# Fitting a minibinder to a ToxN/AbiQ family toxin

The surface this binder covers is one face of a long helix, acidic at one end and hydrophobic and basic farther along, together with neighboring loops. It belongs to a Bacillus toxin of the ToxN/AbiQ family, from a type III toxin-antitoxin system. All structures and binding effects here come from computation, not experiment.

Target sequence: MKIYILKDKYINHLQKNEPNNKVMFNKPEKHPRPYVGVVLNMNEYNYFVPMSSAKEDRGRNLNSRVNTAIKDGDVILANLKFNNMIPVPKSQLSELDIKEILIKEPQYGRLLEKERQFIKKNVDNVHKKAHSVYTKVVDKKLPFFKNLCIDFKEMEKSHDSFVEREMHRKRQAILKMRQQER

Starting binder, 73 residues: DPEADAIFARLLRRASPRRRRLLRIYWPTMRDARRAARSSSGALRQLARRVAQLLIQLGVMTEANVREFFRPR

Modelled complex:
């Protein structure tokens, strides 16, 4: 079970194309936002679920239909925000090194490890909920879920636009270098 | 490149409607990247690998498709 962070370039790209502020800020305070990867068998996209801290969510109404609280006993450590999950190309991911964080910032490292263990114990429920939320928005088009969730199909288009632009740049670089060799 | 043409034809026959459209759109990019993958230039081979990964991420090709299409001689 791995926790990821996303490159600012990609988050900024998605935010430009999302008018309802449902692409979460990539650095809510002093640490980059953690994400958990989910396998969605019904599409060709790799989805990632953002985590919000208990501090960030204080005073907010969270809906358990689209969120899962990460708990240590009665204490909420963080929330998995399935309504804000996004497709991410592999090139825009970095894995968090929790061992290194435990050395440099022990309190934050211990928090991340507790969260990771909770997700590991509940991995099947996390994947099932991601699939359920996606299906209710995309296939069943239920108004309650559509109002709470990011537009997954629009994010898939934005994902593709990003990848196409990167690929165009690399193709142009190939063509330029081949001309220079001739 | 008869080999590339034969592989492309097979990929089209086996593709979903969505992937088939993507294959037709990106065929010129696939050809350019294949030629770069076979260059003596390390820089061109590296760019070809990056394009191949982007083709996978966009759903144009599977990982297996990329291994076959971009295989060295």
């Amino acid at each position: 079970m791995k926790i990821y962070i996303l490159k600012d370039k990609y988050i900024n790209h998605l935010q430009k194309n999302e008018p309802n502020n449902k692409v979460m800020f990539n650095k809510p305070e002093k640490h980059p936002r953690p994400y958990v990867g989910v396998v969605l068998n019904m599409n060709e996209y790799n989805y990632f679920v953002p985590m919000s801290s208990a501090k960030e969510d204080r005073g907010r109404n969270l809906n358990s239909r689209v969120n899962t609280a990460i708990k240590d006993g009665d204490v909420i450590l963080a929330n998995l925000k399935f309504n804000n999950m996004i497709p991410v190309p592999k090139s825009q991911l970095s894995e968090l090194d929790i061992k290194e964080i435990l050395i440099k910032e022990p309190q934050y490292g211990r928090l991340l490890e507790k969260e990771r263990q909770f997700i590991k114990k509940n991995v099947d429920n996390v994947h099932k909920k991601a699939h359920s939320v996606y299906t209710k928005v995309v296939d069943k088009k239920l108004p309650f879920f559509k109002n709470l969730c990011i537009d997954f199909k629009e994010m898939e288009k934005s994902h593709d636009s990003f990848v196409e632009r990167e690929m165009h740049r690399k193709r142009q670089a190939i063509l330029k270098m081949r001309q220079q060799e001739r | 490149d008869p080999e590339a043409d034969a592989i492309f034809a097979r990929l089209l026959r086996r593709a979903s409607p969505r992937r088939r459209r993507l294959l037709r759109i990106y065929w010129p990019t696939m050809r350019d990247a294949r030629r770069a993958a076979r260059s003596s230039s390390g820089a061109l081979r590296q760019l070809a690998r990056r394009v191949a990964q982007l083709l996978i991420q966009l759903g144009v090709m599977t990982e297996a498709n990329v291994r076959e299409f971009f295989r060295p001689r």

The binder lays its helices 2 and 3 against the target helix, roughly from D160 to R178, and also reaches the target's loops at E44 and P89–K90. Each variant is built on the template, meaning the best design so far, and compared with it. Mutations are always in the binder.

## 1. R50E

Q: In helix 3, R50 rests against the target's K170, bringing two positive charges together. What does R50E do?

A: It is predicted to boost binding, and the variant becomes the template. E50 still touches K170 and now forms a salt bridge with it. Relief of the charge repulsion is a likely reason for the gain.

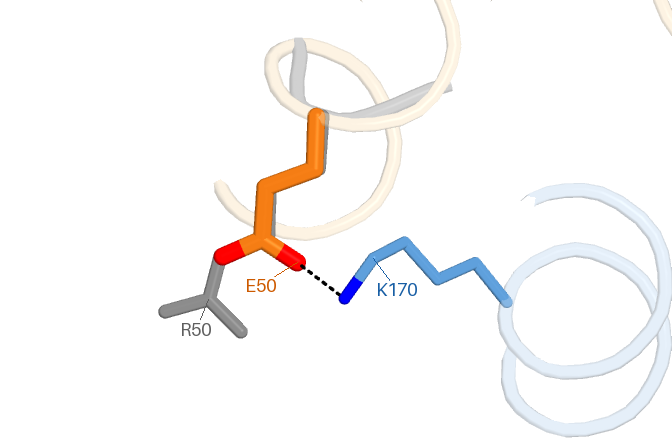
R50E beside the target's K170, with the old side chain in gray, the new one in orange and the target in blue. Each close-up shows one of several predicted models, with close polar atoms joined by dashes; the discussion ignores those that don't recur across predictions.

## 2. D32Y

Q: D32, in helix 2, forms a salt bridge with the target's R171 and touches L175. How does D32Y fare?

A: It ranks far worse. Tyrosine lies against both residues but cannot supply the negative charge, and the binder's L47, V51 and L54 each lose a contact. The bulky ring may shift how both helices sit.

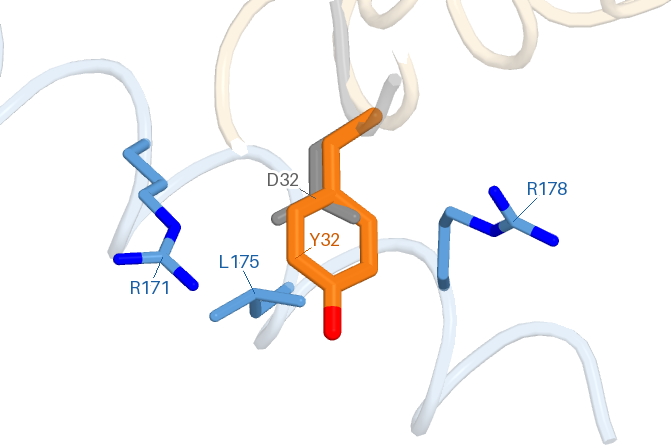
D32Y with the target's R171, L175 and R178.

## 3. Y26G and E50I

Q: Y26, in helix 2, hydrogen-bonds to the target's E164 and leans on M167, while E50 pairs with K170. What follows from Y26G with E50I?

A: The ranking is about the same, so the template stays. G26 only grazes M167 and I50 has no lasting contact, but the binder's S16 and R18 gain hydrogen bonds to the target's E44. These may offset the losses.

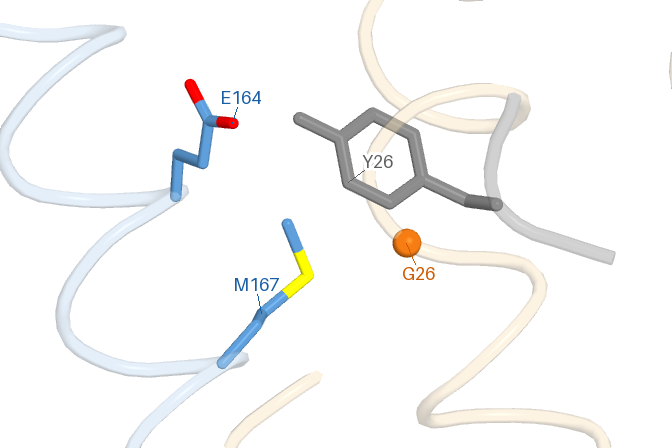
Y26G with the target's E164 and M167.

## 4. L54E

Q: L54, in helix 3, nestles among the target's V163, E166, M167 and K170. What is the effect of L54E?

A: It is computed to be unfavorable. Of those four partners, E54 keeps only M167, and the binder's Y26, T29 and L47 also lose contacts. A carboxylate probably sits poorly in a partly hydrophobic site next to E166.

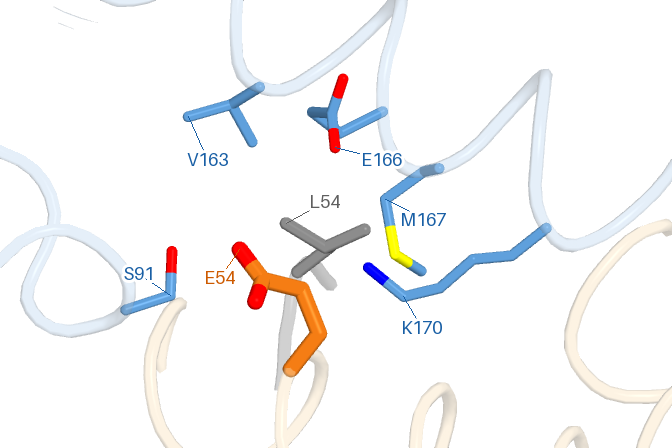
L54E with the target's S91, V163, E166, M167 and K170.

## 5. L54V and Q57M

Q: One turn beyond L54 and its four partners, Q57 touches the target's P89 and K90 and hydrogen-bonds to the K90 backbone. How do L54V and Q57M perform together?

A: The variant underperforms in silico by a wide margin. The shorter V54 reaches only M167, and M57 just brushes the loop, without the hydrogen bond. Either loss could be responsible.

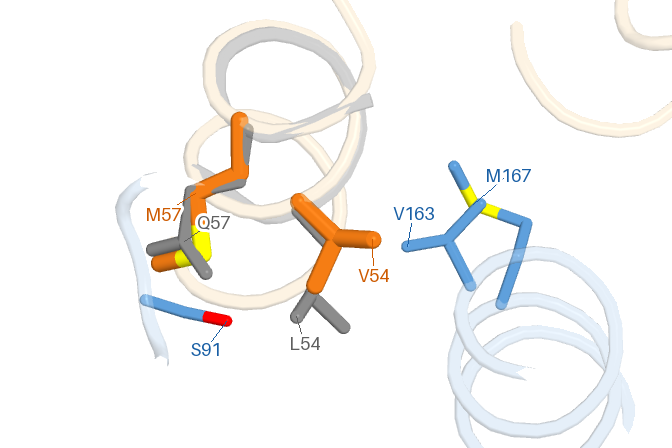
L54V and Q57M with the target's S91, V163 and M167, the old binder overlaid on the new pose.

## 6. Q57W

Q: What if Q57W alone replaces the glutamine that touches the target's P89 and bonds to the K90 backbone?

A: The mutation is predicted to destabilize the complex. W57 lies against K90 and S91 but gives up P89 and the hydrogen bond. This suggests that the loop prefers a compact polar partner to a large ring.

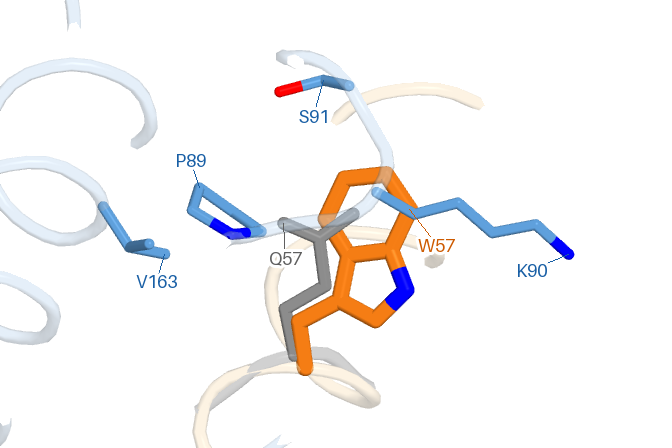
Q57W with the target's P89, K90, S91 and V163.

## 7. D32E and L47W

Q: D32 pairs with the target's R171 and touches L175, while L47, in helix 3, fits against K170, A173 and I174. What comes of D32E with L47W?

A: The variant ranks far worse. Its position on the target cannot be modelled reliably, so contacts offer no explanation. Tryptophan may be too large for the site, though the longer acid could also contribute.

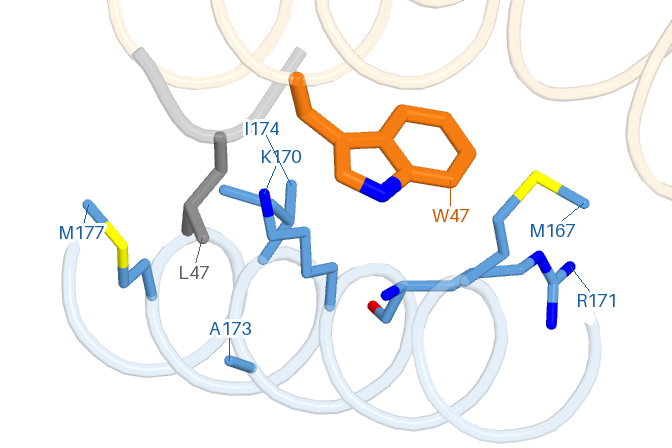
L47W with the target's M167, K170, R171, A173, I174 and M177.

## 8. T29S and L47F

Q: T29, in helix 2, contacts the target's M167 and R171, and L47 covers K170, A173 and I174. How does T29S with L47F compare?

A: The pair is predicted to diminish binding. F47 keeps leucine's partners and adds M177, but S29 hardly reaches its two, and the binder's L54 loses K170. The missing threonine methyl, crowding by the ring, or both may be the cause.

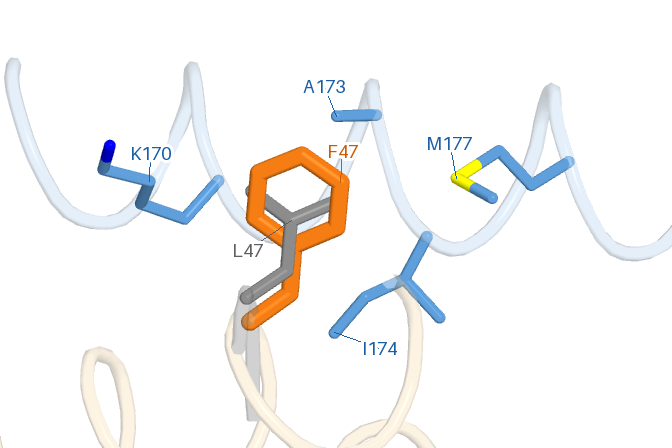
L47F with the target's K170, A173, I174 and M177.

## 9. P28M and T29D

Q: In helix 2, P28 only skims the target's R171, whereas T29 sits against M167 and R171. What happens with P28M and T29D?

A: This variant underperforms in silico. M28 stays as marginal as the proline, D29 loses R171 despite its opposite charge, and the binder's L47 and L54 slip off K170. Position 29 may need nonpolar surface more than charge, although neither mutation is tested alone.

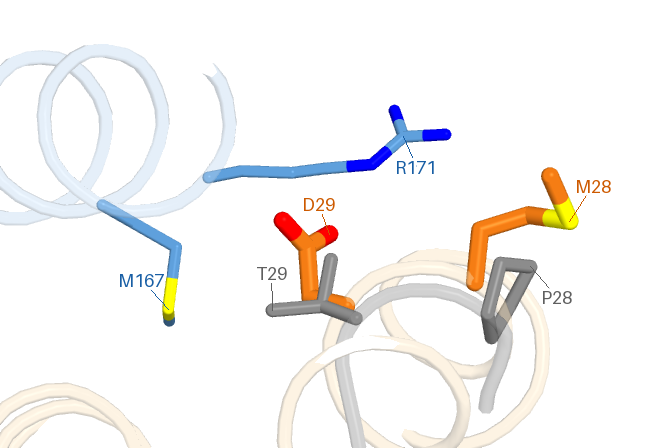
P28M and T29D with the target's M167 and R171.

## 10. L44K and L47F

Q: L44, early in helix 3, lies on the target's I174, M177 and R178, and shares I174 with L47. What is the result of L44K with L47F?

A: It is computed to be strongly unfavorable, and no trustworthy bound arrangement emerges. Lysine would put a positive charge on a hydrophobic patch near R178, a plausible penalty, but L47F may share the blame.

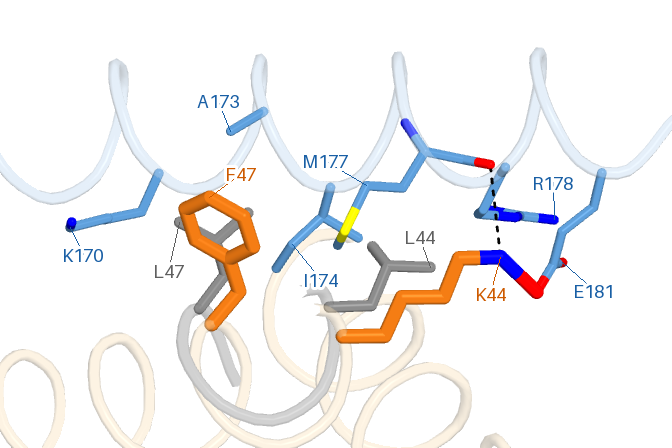
L44K and L47F with the target's K170, A173, I174, M177, R178 and E181.

## 11. E50Q and Q57R

Q: E50 forms a salt bridge with the target's K170, and Q57 holds the loop at P89 and K90. Where does E50Q with Q57R rank?

A: It ranks far worse. Q50 trades the salt bridge for a hydrogen bond, and R57 touches only K90, without the backbone bond. Since variant 3 tolerates losing E50, arginine beside the positive K90 is the likelier problem, though this is not isolated.

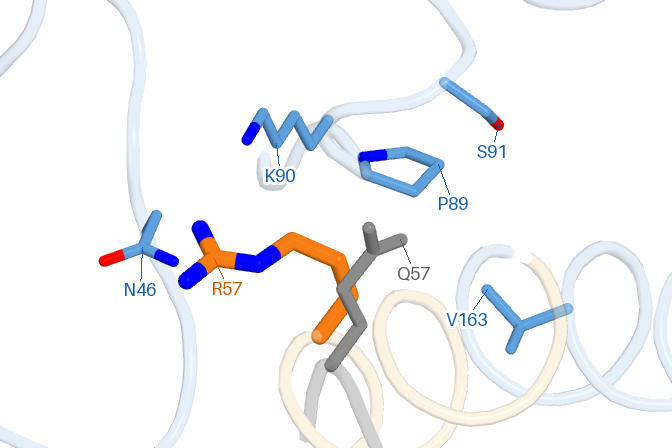
Q57R with the target's N46, P89, K90, S91 and V163.

## 12. T29V

Q: T29V swaps a hydroxyl for a methyl on the residue facing the target's M167 and R171. What does that do?

A: Predicted binding is essentially unchanged, and the template keeps T29. Valine makes the same two contacts, which suggests that the branched shape matters more than the hydroxyl.

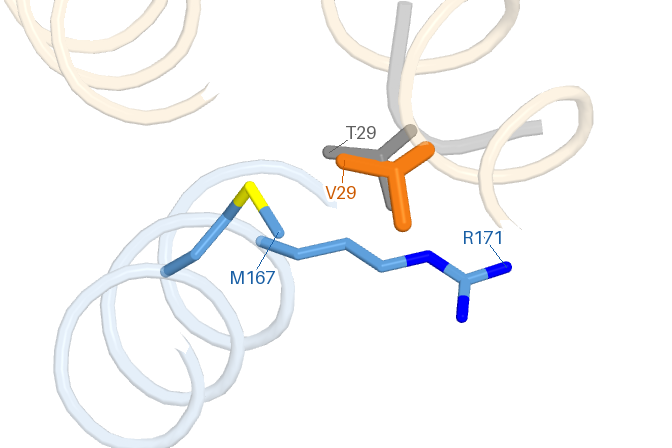
T29V with the target's M167 and R171.

## 13. L44I and L58R

Q: L44 covers the target's I174, M177 and R178, while L58, at the far end of helix 3, meets D160, V163 and E164. How do L44I and L58R fare?

A: Together they are predicted to stabilize the complex, and both enter the template. I44 contacts M177, R178 and E181, while R58 lies along D160, V163 and M167 and forms a salt bridge with D160. That charge pairing plausibly helps, but the two contributions cannot be separated.

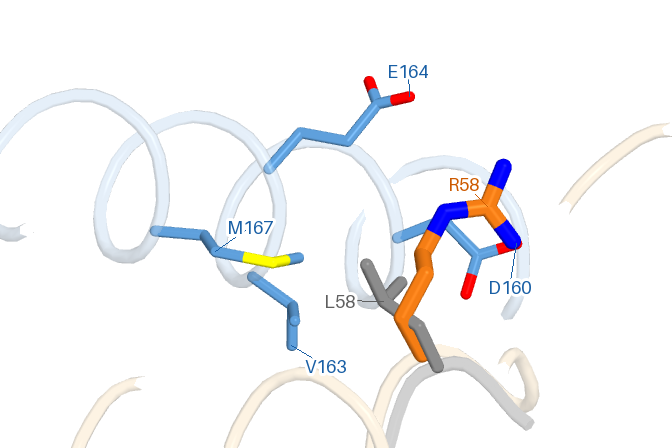
L58R with the target's D160, V163, E164 and M167.

## 14. I25R and Q57D

Q: I25, in helix 2, has no consistent partner, and Q57 rests on the target's P89 and K90. What do I25R and Q57D bring?

A: The variant outperforms the template in silico and replaces it. R25 forms a salt bridge with the target's E164. D57 touches P89, K90 and V163 and hydrogen-bonds to the backbone of K90 and S91 and to the S91 side chain. The gain could come from either site or both.

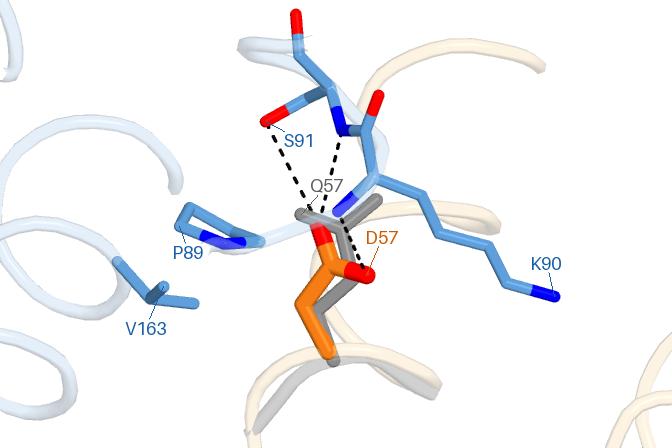
Q57D with the target's P89, K90, S91 and V163.

## 15. L54R

Q: L54 still sits among the target's V163, E166, M167 and K170. How does L54R compare?

A: It ranks about level, so leucine stays. Arginine's long side chain keeps V163, M167 and K170 and forms a salt bridge with E166. Repulsion from the nearby K170 may cancel that benefit.

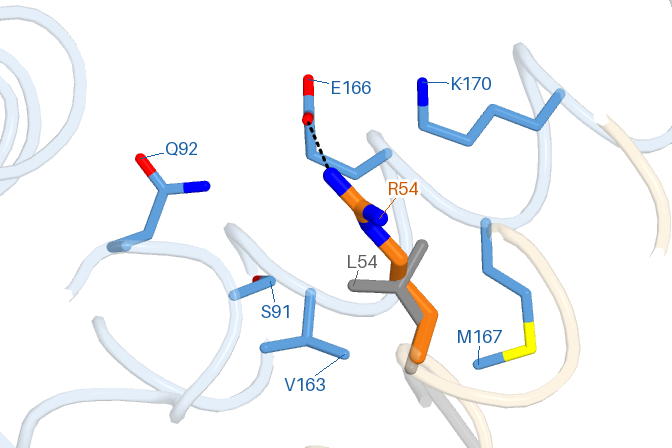
L54R with the target's S91, Q92, V163, E166, M167 and K170.

## 16. A48F and D57E

Q: A48, in helix 3, scarcely meets the target's I174, and D57 hydrogen-bonds to K90 and S91. What is the effect of A48F with D57E?

A: The pair is predicted to diminish binding. F48 gains no real contact, while E57 stays against P89, K90 and V163 but loses the hydrogen bonds. The extra methylene probably misplaces the carboxylate, though F48 may also carry a cost.

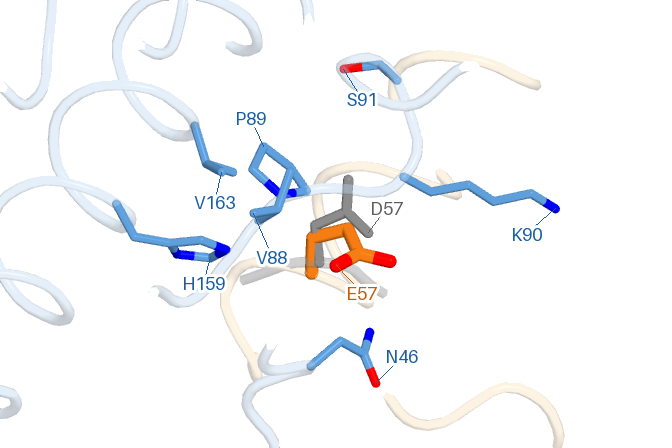
D57E with the target's N46, V88, P89, K90, S91, H159 and V163.

## The final design

The best design is variant 14, which carries I25R, L44I, R50E, Q57D and L58R. It ranks far better than the start, and its interface is predicted with confidence.

Final sequence: DPEADAIFARLLRRASPRRRRLLRRYWPTMRDARRAARSSSGAIRQLAREVAQLLIDRGVMTEANVREFFRPR

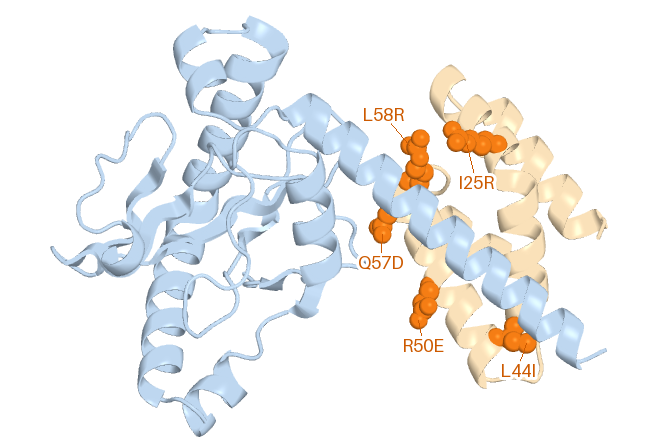
The final complex, with the target in pale blue, the binder in pale orange and side chains that differ from the start as orange spheres.

## What this target wants

The predictions favor a core of modestly sized, mostly nonpolar side chains along the target helix from V163 to M177. Binder positions 44, 47, 51, 54 and 55 supply it with leucine, isoleucine and valine, and position 29 with threonine or valine. Position 54 seems to need nonpolar reach, which arginine can also provide.

Around that core, they favor complementary charges: arginines at binder positions 25 and 58 for the target's E164 and D160, and acids at 32 and 50 for its R171 and K170. At position 57, the preferred design has a short aspartate that hydrogen-bonds to the target's K90–S91 loop.

They argue against tyrosine at 32, glutamate at 54 and tryptophan at 57. On the less certain evidence of paired mutations, they also disfavor aromatic rings at 47, lysine at 44, serine or aspartate at 29, valine at 54, and methionine, arginine or glutamate at 57.